Biochemist: A loop arginine flanked by lysines stands out at this site on a DbpA RNA binding domain-containing protein from Eubacteriales, with a partly hydrophobic helix just beyond it.

The target sequence is: MHSEVTRIYLNAGKKKKIRIIDIVGTFSNIKGINNEDIGVIEVHDLYSYVDVLNYKGEKFLKDYNQINIKKKLVKVRRDNKI

The starting antibody Fv is: VH: QVQLVQSGAEVKKPGSSVKVSCKASGGTSKRNFMSWVRQAPGQGLEWMGWILLNGRVTNYAQKFQGRVIITADESSNTAYMELNSLKSEDTAVYYCAKLRLPYDSDSPGSFIGLPDIWGQGTMVTVSS VL: DIVLTQTPLSLPVSLGDQASISCRSSQSLLDDDGTTYLHWYLQKPGQSPKLLIYKASNRFSGVPDRFSGSGSGTDFTLKISRVEAEDLGVYFCSQDLYDDSNTFGAGTKLELK

Backbone model:
């Protein structure tokens, strides 16, 4: 299923000192993703969500199952709770 | 050479609201964050919050949560800060400032998410 | 919230003096990866603040090498090796370790004797 908006789960949050600006900066530097493609961000204690817009989230997930945010290795996946 | 131009000074009564604008012009920026910081006369700086100029991502200082509304109009590259329920202690110069992008070409993987280009300031005086 | 305490609040100097300004944080600003989220700004009279030092010790673009920052954890120092007239103003430390907790010190006014 290819939706315009993909909610991405990040297995890091406040306890790893992940900030909203760190998530924006990381995703904006991914090839093909610009500021216009970044939607809602939620940072929780142990995890975070970032919405990737304009059908670009599925493309990202095809190429990545982990990324570095704040020099910390963070697992990424589609949020299973739609 | 980004320039930030703010709306003019305002005099307000206690209990009212103020909305300050900040227009970014010139230059190119891939990551358009606008931060709001205030400075009471003879005092230090207080961060109020920031917004990504796509209008979708905001972040507020705990002190101002519930009293401040930061918005953006992406088409005009303008951010707004609205402060409600004004008190005399809200008398201050209000600055907008553009955040240096976390991933500029000089420091990939390390973030400088800090205000580096500041507007001229907007004096807001709250008096009866 | 993280409180930053600057000392002194006023620092009278003569031109050519060495100056030293302290900032103490109520908690560590060091992240697990060795990055320190402490920064220094200068606000000259009648001007907006300008970034000088980021991440404790890195000079921002265009900042003269007479400015240096040091420290880690909770105690930080900004030094000016030879004060010039253009260096006069108020110096603020700031921190941005957590999302909703971006804070500033009260400032240190560097002024002529």
């Amino acid at each position: 299923m290819h939706s315009e908006v993909t909610r991405i789960y990040l297995n890091a949050g406040k306890k790893k000192k992940i900030r909203i600006i760190d998530i924006v900066g990381t995703f904006s530097n991914i090839k093909g993703i610009n500021n216009e493609d970044i939607g809602v961000i939620e940072v929780h204690d142990l995890y975070s969500y970032v919405d990737v817009l304009n059908y670009k989230g599925e493309k990202f997930l095809k190429d990545y199952n982990q990324i570095n945010i704040k020099k910390k290795l963070v697992k990424v996946r589609r949020d299973n709770k739609i | 050479q980004v320039q930030l131009v703010q709306s003019g000074a305002e005099v307000k009564k206690p209990g009212s609201s103020v909305k300050v604008s900040c227009k970014a012009s010139g230059g190119t920026s891939k990551r358009n964050f606008m931060s709001w910081v205030r400075q009471a006369p003879g005092q230090g700086l207080e961060w109020m919050g920031w917004i990504l100029l796509n209008g979708r991502v905001t972040n507020y200082a705990q002190k101002f949560q519930g009293r401040v509304i930061i918005t953006a109009d992406e088409s005009s590259n303008t951010a707004y800060m609205e402060l409600n329920s004004l008190k005399s202690e809200d008398t201050a110069v209000y600055y907008c400032a553009k955040l240096r992008l976390p991933y500029d070409s000089d420091s990939p993987g390390s973030f400088i998410g800090l205000p580096d280009i500041w507007g001229q300031g907007t004096m807001v005086t709250v008096s009866s | 919230d993280i409180v930053l305490t600057q000392t002194p609040l006023s620092l009278p100097v003569s031109l050519g003096d060495q100056a030293s300004i302290s900032c103490r944080s109520s908690q560590s600003l060091l992240d697990d990866d060795g990055t320190t989220y402490l920064h220094w700004y200068l606000q000259k009279p009648g001007q907006s603040p300008k970034l000088l030092i980021y991440k404790a010790s890195n000079r921002f673009s265009g900042v003269p090498d007479r400015f240096s920052g040091s420290g880690s954890g909770t105690d930080f120092t900004l030094k000016i090796s030879r004060v010039e007239a253009e260096d006069l103003g108020v110096y603020f430390c700031s921190q941005d370790l957590y999302d909703d907790s971006n804070t500033f010190g009260a400032g240190t006014k560097l002024e002529l004797k």

Structural biologist: All structures and outcomes here are computed, and none has been tested experimentally. Numbering is sequential along each chain. Antibody residues carry VH or VL, and the rest are the target's. Each variant is compared with the template, the best design so far.

Biochemist: Take L to V at position 30 and D to N at position 33, in VL CDR-L1. The leucine grazes K17 and the aspartate rests against K71. Is this variant predicted to be the better binder?

Structural biologist: No, it is predicted worse. VL V30 still grazes K17, and VL N33 hydrogen bonds to the K70 backbone. Removing an acid beside lysines may hurt, but the mutations aren't separated.

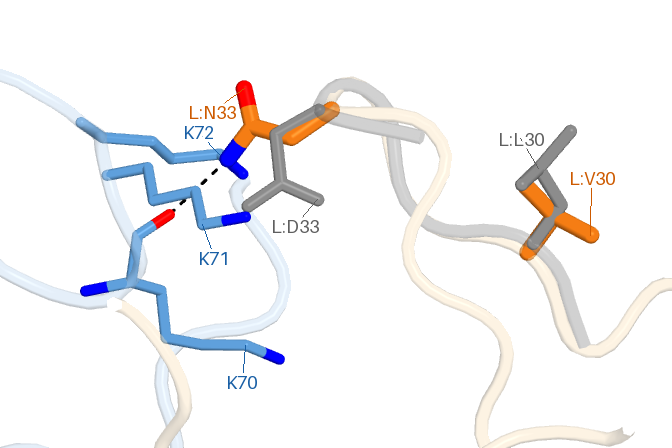
VL D to N at position 33 and L to V at position 30 near K70, K71 and K72, with old side chains gray, new ones orange and target residues blue. Throughout, dashed lines are the polar contacts of just the one model drawn; some don't hold up in repeat predictions, and the text doesn't count them.

Biochemist: Now VH R to Q at position 31, with VL D to I at position 99. The arginine touches N35; the aspartate lies against R19 and I20 and bonds to the I20 backbone. Does the modelled binder attach better?

Structural biologist: No, about as before, so the template stays. VH Q31 hardly reaches N35, while VL I99 contacts K14, R19, I20 and V43. Extra packing may offset the lost hydrogen bond.

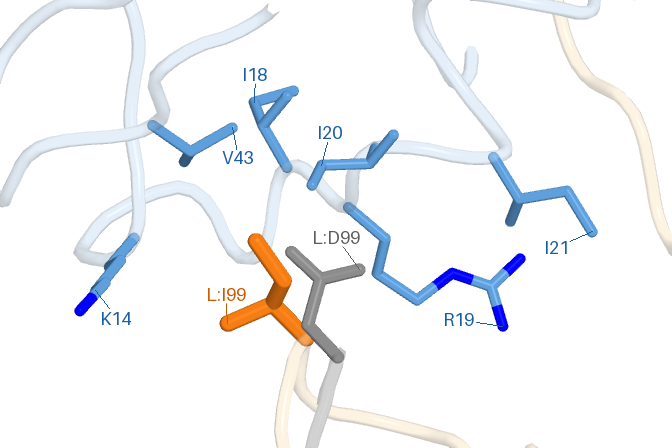
VL D to I at position 99, near K14, R19, I20 and V43.

Biochemist: In VL CDR-L3, a tyrosine leans on K17. What does Y to K at position 98 do to predicted binding?

Structural biologist: It strengthens it, and this becomes the template. VL K98 still touches K17, VL D31 gains a salt bridge there, and the VL L97 backbone bonds to K70, though VL D99 loses its contacts. Lysine beside lysine is no obvious match, so the benefit may come from the loops resettling.

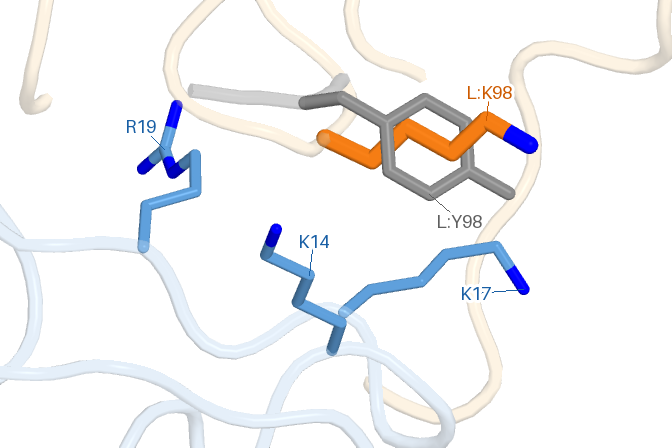
VL Y to K at position 98, near K14, K17 and R19.

Biochemist: Consider VH Y to R at position 103 and VL Y to Q at position 37. The first tyrosine touches N29 and bonds to it through its backbone; the second sits against K70. Is this predicted to bind better?

Structural biologist: No, worse. VH R103 only brushes N29, VL Q37 has no lasting contact, and the K17 and K72 salt bridges pass from VL D31 to VL D32. Losing the ring against K70 could matter, though either mutation may be responsible.

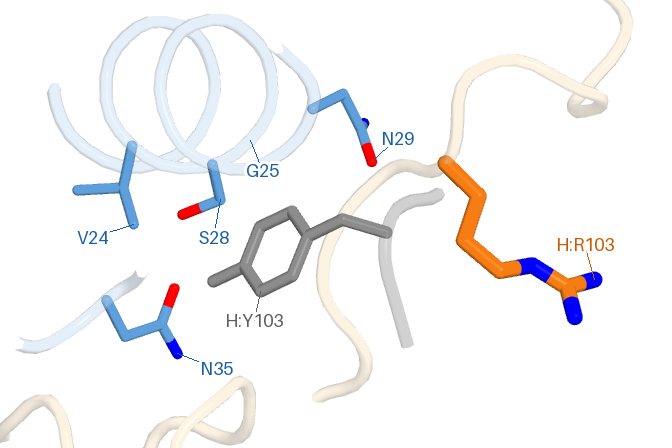
VH Y to R at position 103, near G25, S28 and N29.

Biochemist: VL D33 now touches K70 and K71. After D to E at position 33, is attachment expected to improve?

Structural biologist: No, it attaches less well in the prediction. VL E33 touches K71 and pairs with K72, but VL D31 loses K17 and K72. The charge is unchanged, so the longer acid may be competing with its neighbor.

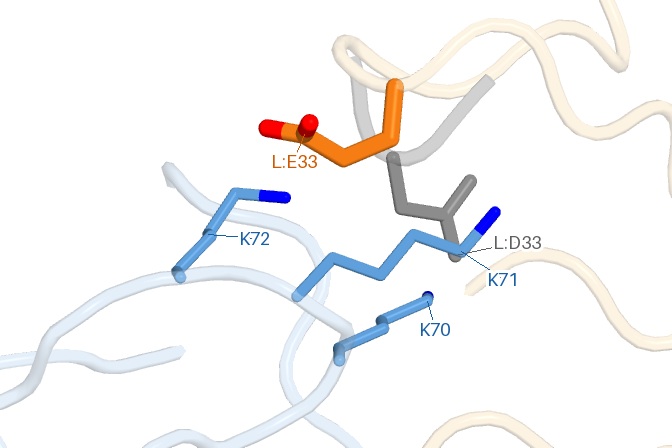
VL D to E at position 33, near K70, K71 and K72.

Biochemist: VH D104, in CDR-H3, has no stable target contact. What does D to S at position 104 do?

Structural biologist: Nothing notable; predicted binding holds steady and the aspartate stays. The serine makes no stable contact either, which probably explains it.

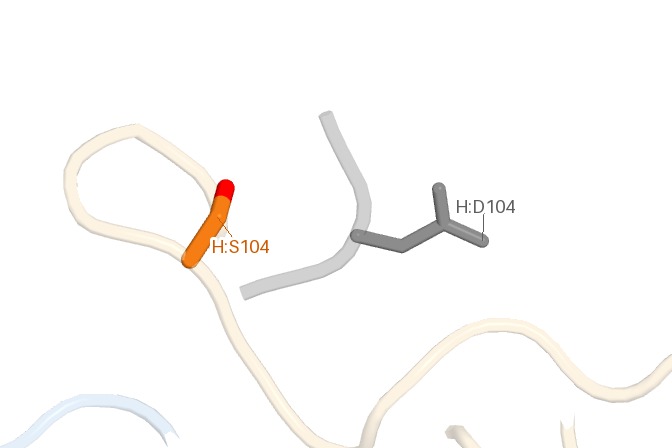
VH D to S at position 104, with the old binder overlaid on the new pose and no target residue close enough to draw.

Biochemist: In VH CDR-H2, take N to R at position 54 and R to Y at position 56. The asparagine bonds to the backbones of N35 and I38, and the arginine touches the target's L53. Is this the better predicted binder?

Structural biologist: Yes, and both mutations enter the template. VH R54 bonds backbone to backbone with E36, and VH Y56 packs there too. The VH L53 backbone bonds to N35, while VH W50 gains I21 and VH V57 gains V24. The loop seems to seat better, though neither mutation can be credited alone.

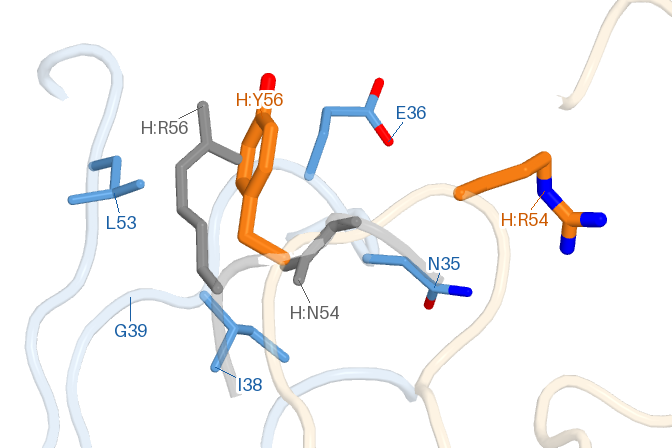
VH N to R at position 54 and R to Y at position 56, near target N35, E36, I38 and L53.

Biochemist: VH D104 still lacks a stable contact. On this template, does D to S at position 104 improve modelled attachment?

Structural biologist: No, it is about as before and isn't kept. The serine now touches N68, apparently too peripheral a contact to matter.

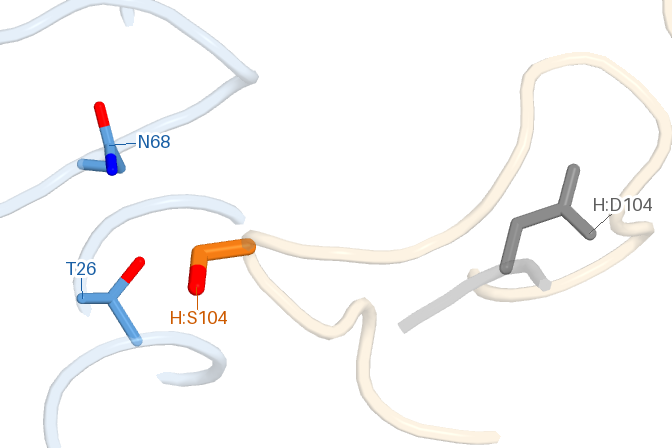
VH D to S at position 104, near T26 and N68, with the old binder overlaid on the new pose.

Biochemist: VL Y37 lies against K70. What does Y to H at position 37 do to predicted binding?

Structural biologist: It weakens it. The histidine only skims R19 and K70, and the VL L97 bond to K70 disappears. As with glutamine, a smaller side chain seems unable to replace tyrosine's broad ring against the lysine.

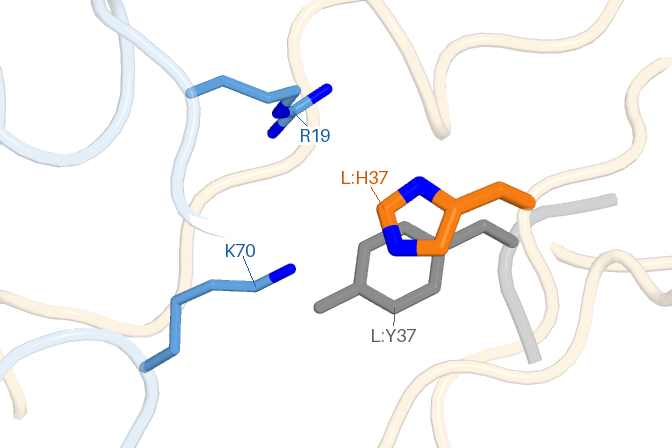
VL Y to H at position 37, near R19 and K70.

Biochemist: VL D100, in CDR-L3, contacts R19 and I20. Is D to A at position 100 predicted to be better?

Structural biologist: No, worse. Alanine loses both contacts, and although VL D99 takes them up, VL L97 lets go of K70. An acid probably suits this spot beside the arginine, and alanine has neither its charge nor its reach.

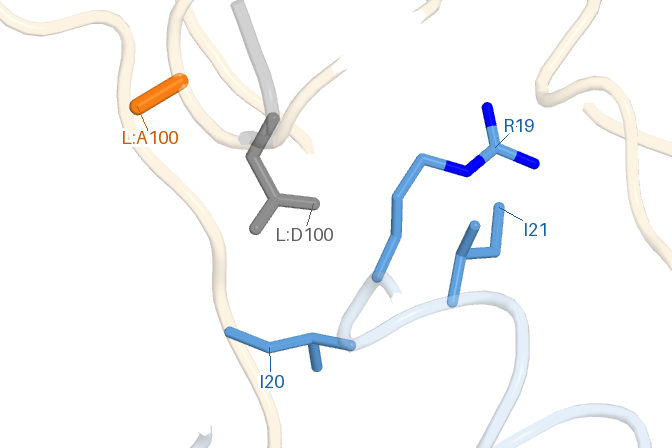
VL D to A at position 100, near R19, I20 and I21.

Biochemist: Next come VH V to I at position 57 and P to L at position 102. The valine packs against V24, I38 and I41, and the proline against G25. Does the modelled binder attach better?

Structural biologist: No, less well. VH I57 keeps only I41, VH L102 makes no lasting contact, and VH W50 and VH L52 lose I21 and V24, respectively. Added bulk at either position may disrupt a close hydrophobic fit.

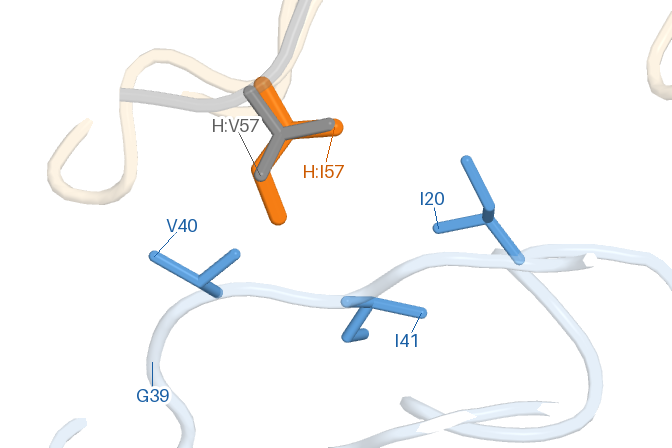
VH V to I at position 57, near I20, G39 and I41, with the old binder overlaid on the new pose.

Biochemist: VH G55 just brushes N35 and E36. What does G to L at position 55 do?

Structural biologist: It weakens predicted binding. The leucine reaches G39, but VH W50 loses I21, and VH L52 loses V24 and N35. Glycine may allow a CDR-H2 shape that leucine cannot easily adopt.

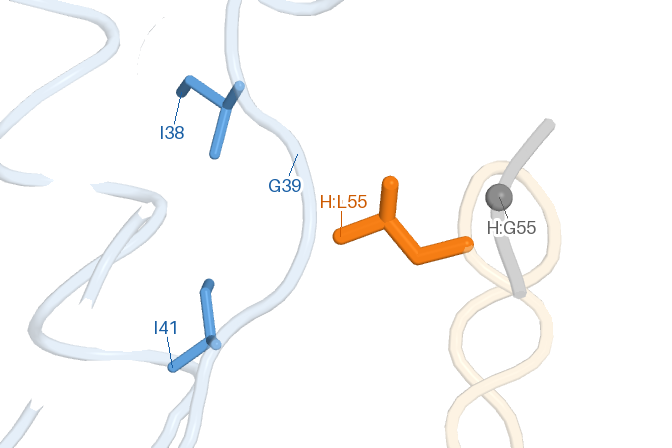
VH G to L at position 55, near I38, G39 and I41, with the old binder overlaid on the new pose.

Biochemist: Take VH P to F at position 102 with VL K to R at position 98. The proline sits on G25 and the lysine on K17. Is this variant predicted better?

Structural biologist: No, worse. VH F102 has no stable contact, like the leucine earlier, and VL R98 puts its positive charge close to K17. Lost packing and repulsion are both plausible causes.

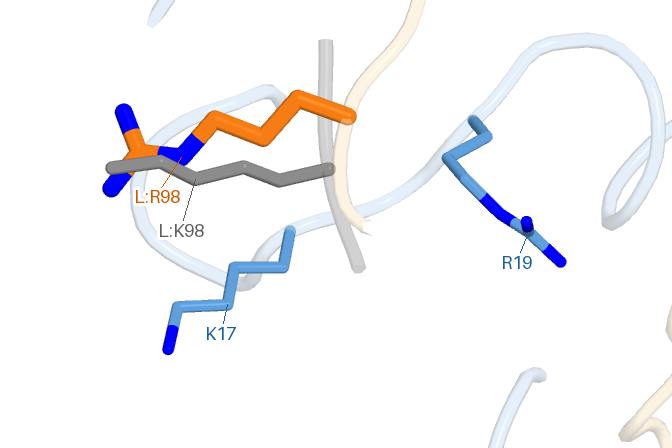
VL K to R at position 98, near K17 and R19.

Biochemist: In VL, consider D to S at position 31 and L to T at position 97. The aspartate forms salt bridges with K17, K70 and K72; the leucine touches K17 and bonds to K70 through its backbone. Is attachment expected to improve?

Structural biologist: No, it is expected to weaken. VL S31 has only a hydrogen bond to K70, and VL T97 grazes K17 and R19. Leaving the lysine cluster without that acid is a likely cost, though the threonine may contribute.

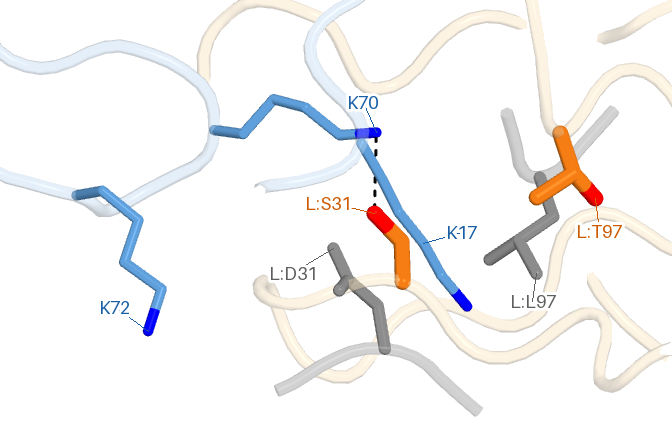
VL D to S at position 31 and L to T at position 97, near K17, K70 and K72.

Biochemist: VL D96 holds R19 through a salt bridge and a backbone hydrogen bond. What does D to Y at position 96 do?

Structural biologist: Nothing notable to predicted binding, so the aspartate stays. Tyrosine keeps the backbone bond and packs against R19 and I21, perhaps compensating for the salt bridge.

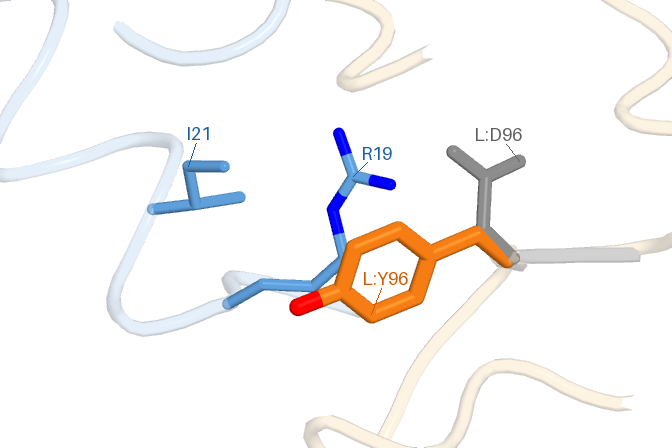
VL D to Y at position 96, near R19 and I21.

Biochemist: VH F33, in CDR-H1, packs against I21 and V24. Is F to L at position 33 predicted to be better?

Structural biologist: Yes, and it becomes the template. Leucine keeps only I21, but VH K30 gains bonds to the backbones of S28 and I33, and VH R31 to that of G25. The smaller side chain may let the loop approach the helix more closely.

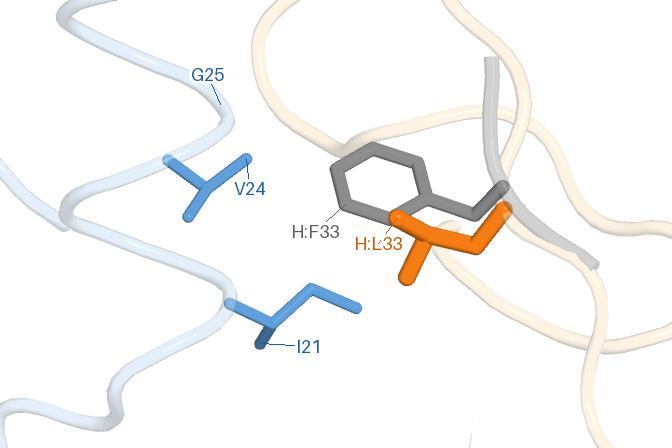
VH F to L at position 33, near I21, V24 and G25.

Biochemist: VH Y103 now hydrogen bonds to D22 and packs against D22 and K70. After Y to G at position 103, does the modelled binder attach better?

Structural biologist: No, about as before, so tyrosine stays. Glycine only brushes N29, and the contacts don't explain why so large a loss costs so little.

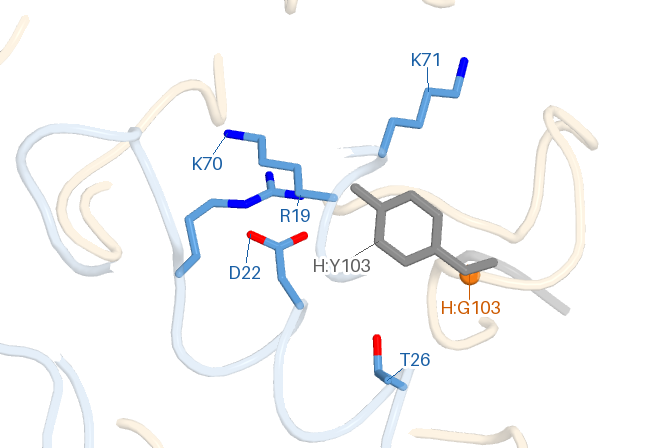
VH Y to G at position 103, near R19, D22 and K70.

Biochemist: Which design is best overall, and what does this target want?

Structural biologist: It carries VL K98, VH R54, VH Y56 and VH L33. It is predicted to bind far better than the start, with a confidently modelled interface.

Its sequence is: VH: QVQLVQSGAEVKKPGSSVKVSCKASGGTSKRNLMSWVRQAPGQGLEWMGWILLRGYVTNYAQKFQGRVIITADESSNTAYMELNSLKSEDTAVYYCAKLRLPYDSDSPGSFIGLPDIWGQGTMVTVSS VL: DIVLTQTPLSLPVSLGDQASISCRSSQSLLDDDGTTYLHWYLQKPGQSPKLLIYKASNRFSGVPDRFSGSGSGTDFTLKISRVEAEDLGVYFCSQDLKDDSNTFGAGTKLELK

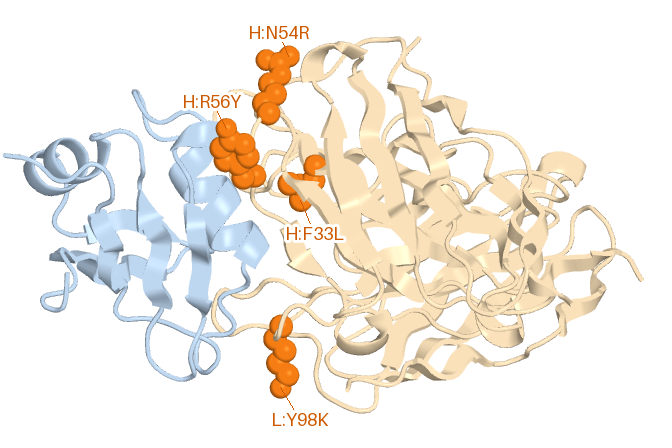
The whole final complex, with the target pale blue, the binder pale orange and side chains that differ from the start as orange spheres.

Structural biologist: On the basic side, the predictions favor short acids at VL 31 and 33 by K70, K71 and K72, tyrosine at VL 37 against K70, and aspartate at VL 100 by R19 and I20. Lysine beats tyrosine at VL 98, while VL 96 accepts aspartate or tyrosine.

On the hydrophobic patch of I21, V24, I38 and I41, they favor a close fit from VH L33, VH W50, VH L52 and VH V57. VH R54 and VH Y56 together suit E36, and CDR-H1 hydrogen bonds to the target's backbone. VH 103 and 104 appear tolerant.

They disfavor lengthening VL D33, shrinking VL Y37 or VL D100, and putting leucine in place of VH G55. Neutralizing the CDR-L1 acids, enlarging VH V57 or VH P102, and arginine at VL 98 also look unfavorable, though those appear only in paired mutations.